Client: My target is an acetyltransferase from Legionella. The site mixes greasy patches with charged side chains and exposed backbone, so a minibinder has to cover the first while finding partners for the rest.

The target sequence is MQKIKITFDEQEVNQTAKEIGENLRKFNESKIGPFEFKPFTLYLADEKDNISAGIKGEIFEQVCMVQMAWVTEKERHKGLGQKLFKKLEEVAHNYDCEFIQLDTAQFQAKPFYEKLGYRIVATLPRNFKSYTTYIMRKYLKYT

The starting binder is GVAFPDVDPELLAYLAKRVPEAKANGTPEDREDLLIYLEFAAAEETDPEIKASLEALIRELQS

Folding the sequences together gives this model.
């Protein structure tokens, strides 16, 4: 008799999630063919290799997904965010990405991304505690 | 989600343009989004001139 189980133990979650993920990947590949996610970081380091600012993301086919972005307090107010995202656009374009996508909560960075030309493509109310999360995209191709 | 807690002069100039636009032509949601962002950004900000600029934008948005 099968019994529904739940676990919050980190090691057991990781192990069971691996099997779930492998089966899901096989199902998806049977429908759309093989695919790969290419994780990356794009960052600035000081002379001691401490990270001053950076972006973590992944490329999937024609989508560049940004997952993390940060700048250390000492390097703020210098326009590093704009410099990093301009370089990311070049990289994503060279990998044939159609767009860069990210999500940001109301309190995080919506105006920063709007200024850089990102547009809202979805709105998720109460997705981060009581705050709305916006899914935003910037299209890299002109046709 | 992604945060970028860096208010530089170009972002301040953008916000200074966005606040009156949101008051004149924005939806209630547009104004709420700006207010929430500005309040969190001002609270996080350690540079007193930038913090004062953000607080002035909050007052303008609510005027």
């Amino acid at each position: 008799m099968q019994k529904i189980k739940i676990t919050f133990d980190e090691q057991e979650v990781n192990q069971t999630a691996k099997e779930i993920g492998e089966n899901l990947r096989k199902f998806n590949e049977s429908k759309i063919g093989p695919f790969e996610f290419k994780p990356f970081t794009l960052y600035l380091a000081d002379e001691k290799d401490n990270i001053s600012a950076g972006i973590k993301g992944e490329i999937f086919e024609q989508v560049c997904m940004v997952q993390m972005a940060w700048v250390t307090e000492k390097e703020r107010h210098k326009g590093l965010g704009q410099k990093l995202f301009k370089k990311l656009e070049e990289v994503a374009h060279n990998y044939d990405c159609e767009f860069i996508q990210l999500d940001t909560a109301q309190f995080q960075a919506k105006p920063f991304y709007e200024k850089l030309g990102y547009r809202i493509v979805a709105t998720l109310p109460r997705n981060f505690k009581s705050y709305t999360t916006y899914i935003m995209r910037k299209y890299l191709k002109y046709t | 989600g992604v945060a970028f807690p860096d208010v530089d002069p170009e972002l301040l100039a953008y916000l200074a343009k966005r606040v009156p636009e949101a008051k004149a032509n924005g939806t209630p949601e547009d104004r709420e989004d700006l207010l929430i962002y500005l309040e969190f950004a001002a609270a996080e900000e350690t540079d007193p001139e930038i913090k004062a600029s953000l607080e002035a934008l909050i007052r303008e948005l609510q005027s």

Consultant: All the structures and binding effects we discuss are computed predictions, not measurements. Each step is compared with the current lead, initially your starting binder.

Client: What does D33I do in the binder's second helix?

Consultant: It is predicted to destabilize the complex greatly. Asp33 forms a salt bridge with target Lys110 and hydrogen bonds with Gln106 and Tyr134. Isoleucine only rests against Tyr134, probably leaving those polar groups unsatisfied.

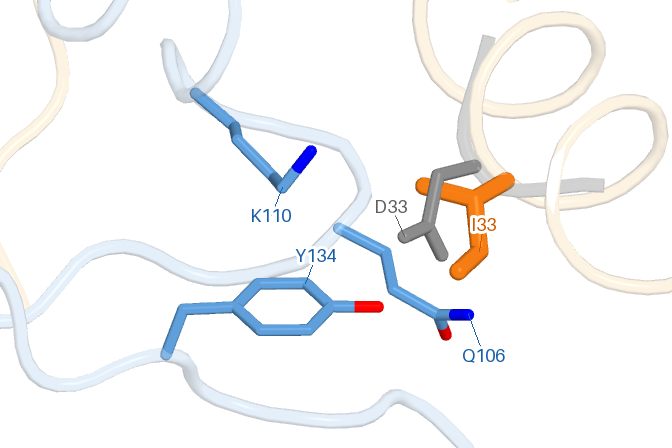
D33I beside target Gln106, Lys110 and Tyr134, with the old side chain gray, the new one orange and target residues blue. These views use one predicted model apiece and draw its polar contacts as dashes; some don't hold up in repeat predictions, and the text doesn't count them.

Client: And P9S, in the first helix?

Consultant: It ranks about level, so the current lead stays. Pro9 only grazes target His77, and serine makes no lasting contact, suggesting that little depends on this side chain.

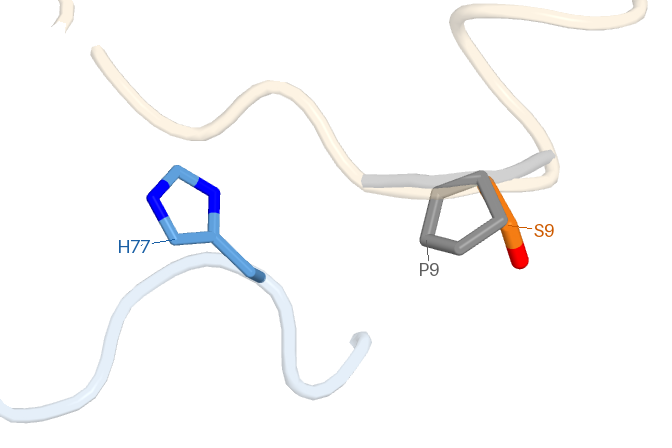
P9S with target His77.

Client: What about Y37S, in the second helix?

Consultant: That is a far poorer predicted binder. Tyr37 lies against target Gln108 and Pro111. With serine, no reliable binding arrangement emerges, so I can only infer that the ring provides important support.

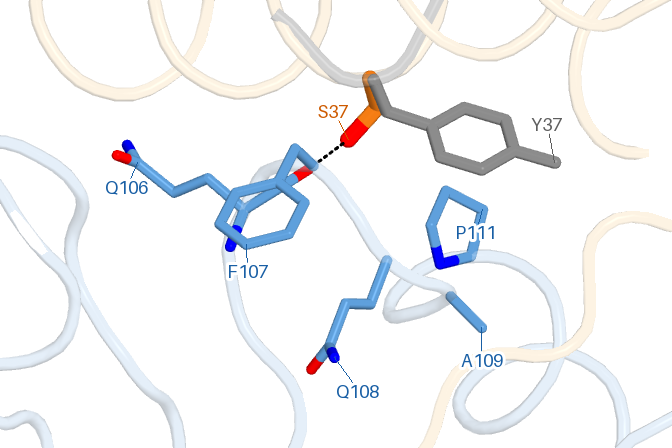
Y37S with target Gln106, Phe107, Gln108, Ala109 and Pro111.

Client: How does F40W fare, a turn further along?

Consultant: It ranks lower. Phe40 meets the target's aromatic Phe107 and Tyr131, whereas tryptophan keeps only Phe107. The larger ring may fit the pair less well.

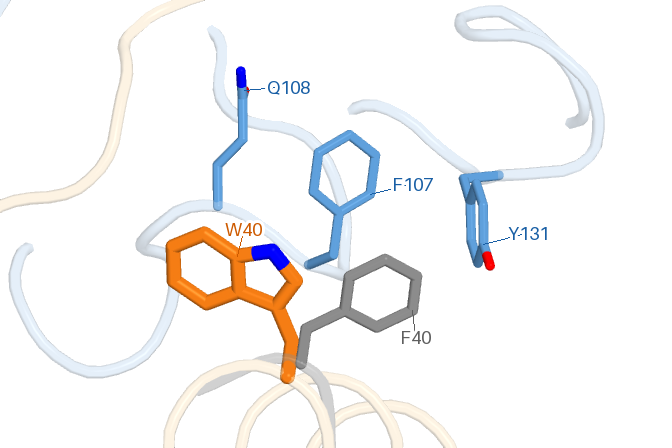
F40W with target Phe107, Gln108 and Tyr131.

Client: What happens with F4I, in the N-terminal loop?

Consultant: The edit is predicted to stabilize the complex, and this design becomes the current lead. Isoleucine retains phenylalanine's contacts with target Ala69, Val71, Gly81, Phe85 and Phe112, giving up Trp70. Binder Val2 loses some packing, but Asp6 gains a hydrogen bond to the target's Gly81 backbone. A compact hydrophobe may let the loop settle better.

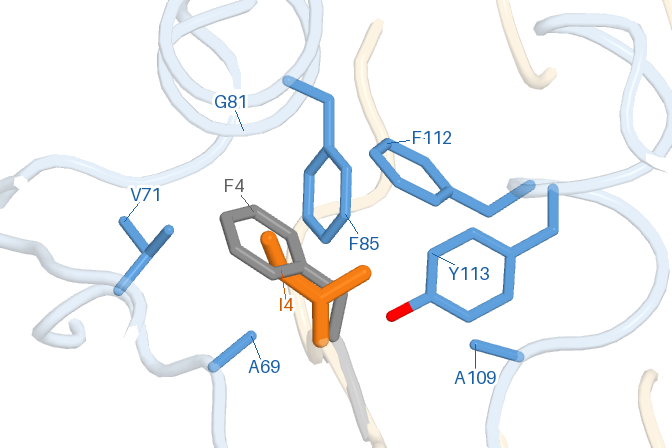
F4I with target Ala69, Val71, Gly81, Phe85, Phe112 and nearby residues.

Client: And E45Y, in the loop after the second helix?

Consultant: The predictions count it as damaging. Glu45 hydrogen-bonds to target His77, while tyrosine leans on Arg76 instead, apparently an inadequate exchange.

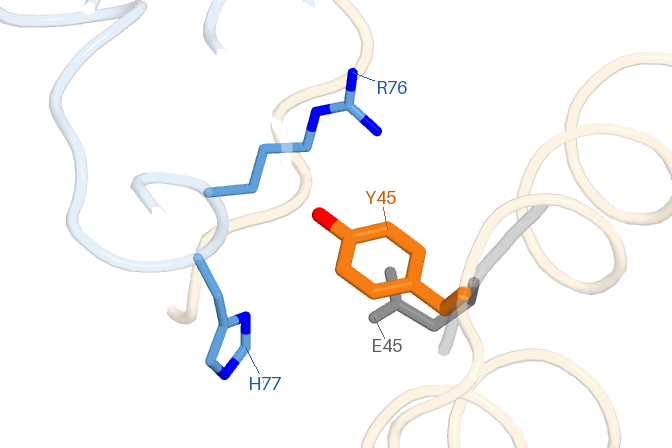
E45Y with target Arg76 and His77.

Client: What does I4H do?

Consultant: It ranks below the current lead. Histidine abandons isoleucine's hydrophobic pocket to touch and hydrogen-bond with target Arg76, and binder Asp6 loses its bond to target Gly81. The pocket seems to suit nonpolar side chains.

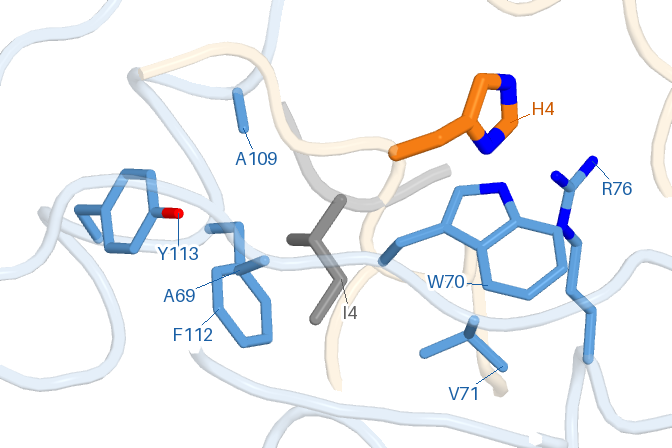
I4H with target Ala69, Val71, Arg76, Phe112 and nearby residues.

Client: How about F40L?

Consultant: Predicted binding is much poorer. Like tryptophan, leucine keeps target Phe107 but loses Tyr131. With both a larger and a smaller replacement falling short, phenylalanine's shape appears to matter.

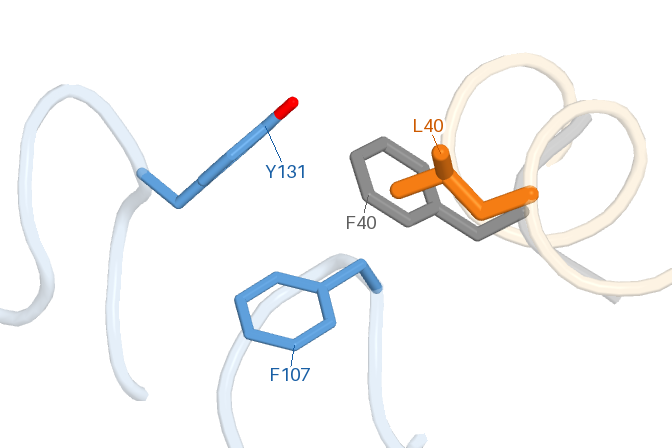
F40L with target Phe107 and Tyr131.

Client: And P5W, in the N-terminal loop?

Consultant: It ranks far lower. Pro5 nestles against target Trp70 and Arg76. Tryptophan retains the backbone hydrogen bond to Arg76 but moves its packing to Phe107, while binder Ile4 loses target Val71. Proline's compact, rigid ring may hold this loop in shape.

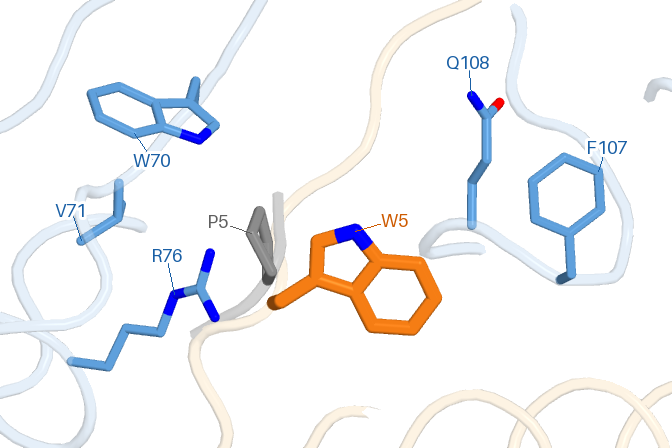
P5W with target Trp70, Val71, Arg76, Phe107 and Gln108.

Client: What about L11I, in the first helix?

Consultant: This is a poorer predicted binder. Leu11 touches target Pro111, Phe112 and Lys115, and isoleucine misses Pro111. Branching closer to the backbone probably covers this patch less well.

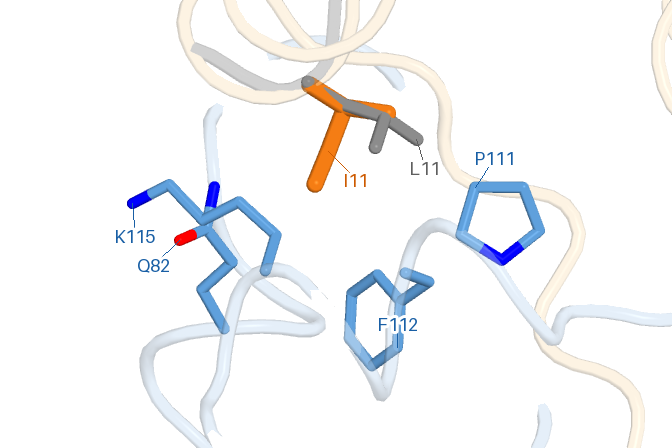
L11I with target Gln82, Pro111, Phe112 and Lys115.

Client: How does E45L compare?

Consultant: It ranks lower. Leucine touches target His77 but cannot hydrogen-bond to it as glutamate does. Tyrosine also loses that bond, which suggests that it is worth more than packing here.

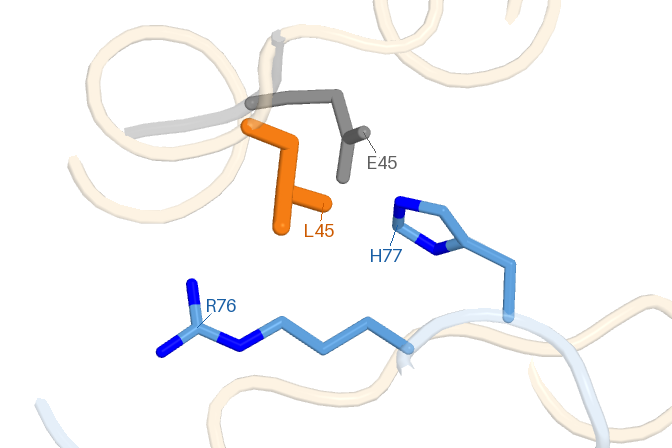
E45L with target Arg76 and His77.

Client: And D8N, just before the first helix?

Consultant: It is predicted to be severely damaging. Asp8 sits against target His77 and Gly79 and hydrogen-bonds to the Gly79 backbone. Asparagine keeps only the His77 contact. Backbone NH groups often favor a carboxylate, which may explain the cost of such a small change.

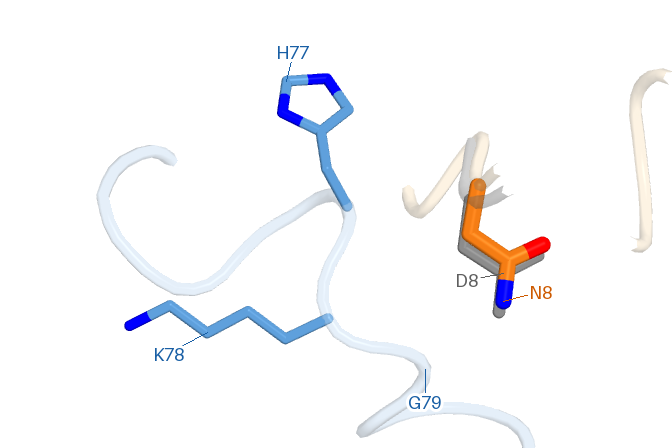
D8N with target His77, Lys78 and Gly79.

Client: What does Y14N do in the first helix?

Consultant: It is predicted to destabilize the complex. Tyr14 spans target Pro111, Glu114 and Lys115, but asparagine reaches only Lys115. Binder Arg18 picks up Pro111 and Glu114, apparently without making up for the ring.

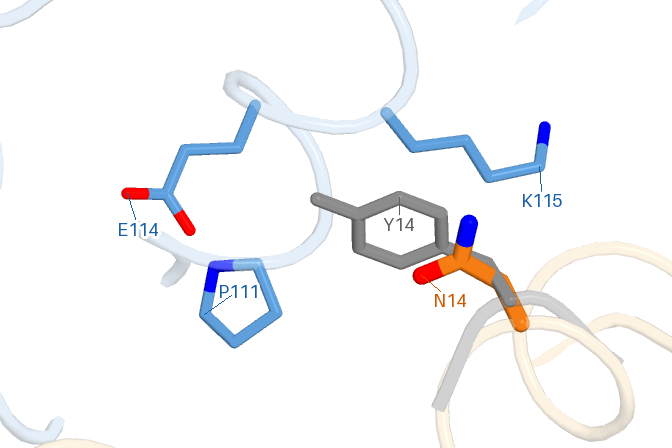
Y14N with target Pro111, Glu114 and Lys115.

Client: And I36W, in the second helix?

Consultant: The design ranks much lower. Both side chains touch target Gln106, Phe107 and Tyr131, so the local contacts don't explain it. The extra bulk may shift the binder, since its Val7 loses a backbone hydrogen bond to target His77.

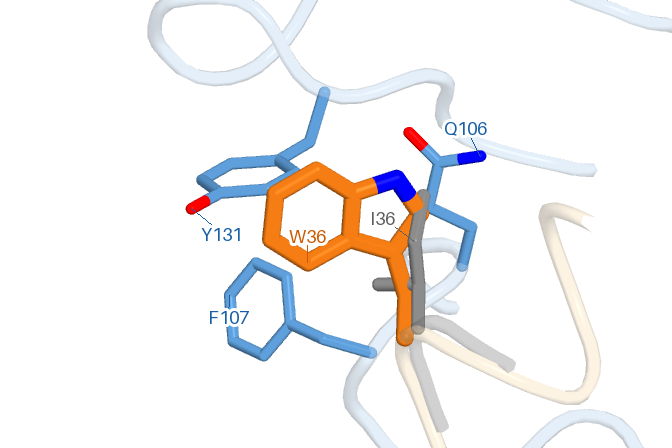
I36W with target Gln106, Phe107 and Tyr131.

Client: What happens with L11F?

Consultant: It is a better predicted binder and becomes the current lead, with Ile4 retained. Phenylalanine meets the same target Pro111, Phe112 and Lys115 as leucine, perhaps covering them more fully. Binder Arg18 also gains a salt bridge with target Glu114, though binder Tyr14 loses touch with that residue.

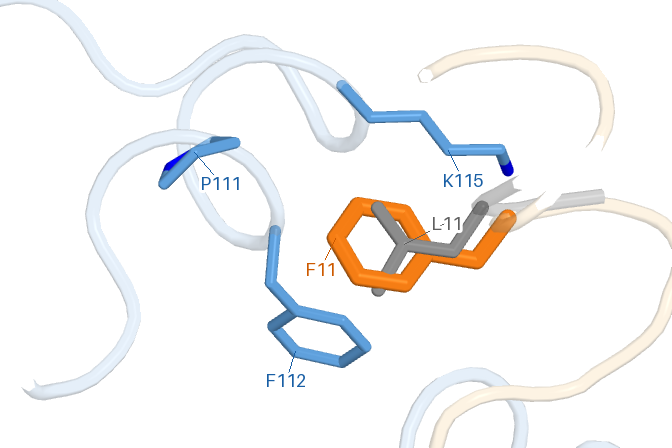
L11F with target Pro111, Phe112 and Lys115.

Client: How about V7I, in the N-terminal loop?

Consultant: It is predicted to be tolerated, with no clear gain, so the current lead stands. Either residue hydrogen-bonds to target His77 through its own backbone, which probably makes the extra carbon unimportant.

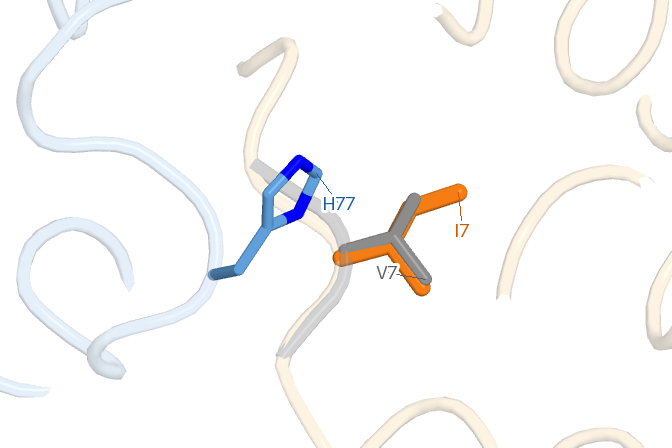
V7I with target His77.

Client: And G1R, at the N-terminus?

Consultant: It ranks lower. Glycine's backbone hydrogen-bonds to target Gln108. Arginine instead forms a salt bridge with Asp103, bonds to the Asn127 backbone and touches Phe128. Meanwhile, binder Val2 loses its bond to target Gln108, and binder Arg18 its salt bridge. Those losses may outweigh the new contacts.

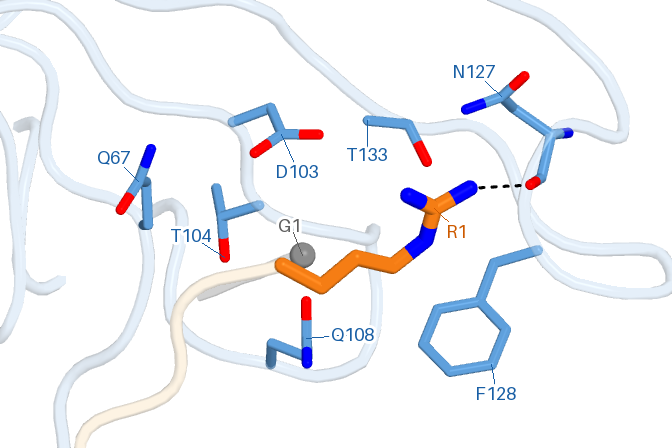
G1R with target Asp103, Gln108, Asn127, Phe128 and nearby residues.

Client: Which design comes out best overall?

Consultant: The one carrying F4I and L11F. It is a far better predicted binder than the start, and its interface is modelled with confidence.

Its sequence is GVAIPDVDPEFLAYLAKRVPEAKANGTPEDREDLLIYLEFAAAEETDPEIKASLEALIRELQS

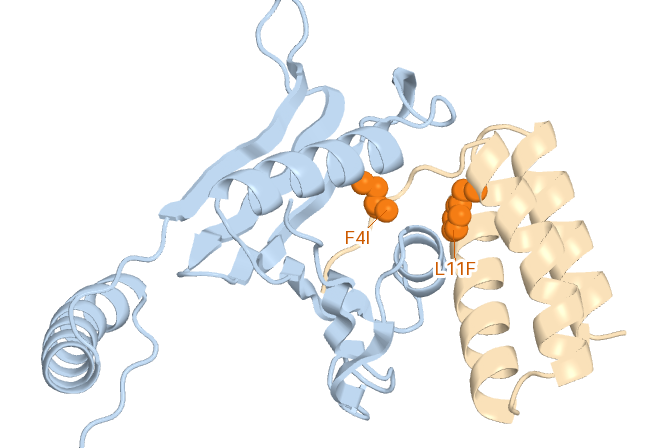
The final complex, with the target pale blue, the binder pale orange and the side chains changed by F4I and L11F as orange spheres.

Client: So what does this target want from a binder?

Consultant: The predictions favor well-fitted hydrophobic side chains alongside specific acidic ones. In the binder's N-terminal loop, that means a compact Ile4 in the pocket around target Val71 and Phe112, flanked by Pro5, with Gly1 and Val2 making backbone hydrogen bonds. On the helices, they favor Phe11, Tyr14 and Tyr37 around target Pro111, and Ile36 and Phe40 against target Phe107 and Tyr131.

Binder Asp8 suits the target's Gly79 backbone, Asp33 its Lys110 and neighboring polar groups, and Glu45 its His77. Binder positions 7 and 9 accept the modest changes tried. The predictions argue against removing those carboxylates, shrinking the helical aromatics, placing histidine at 4 or arginine at 1, and putting tryptophan at 5, 36 or 40.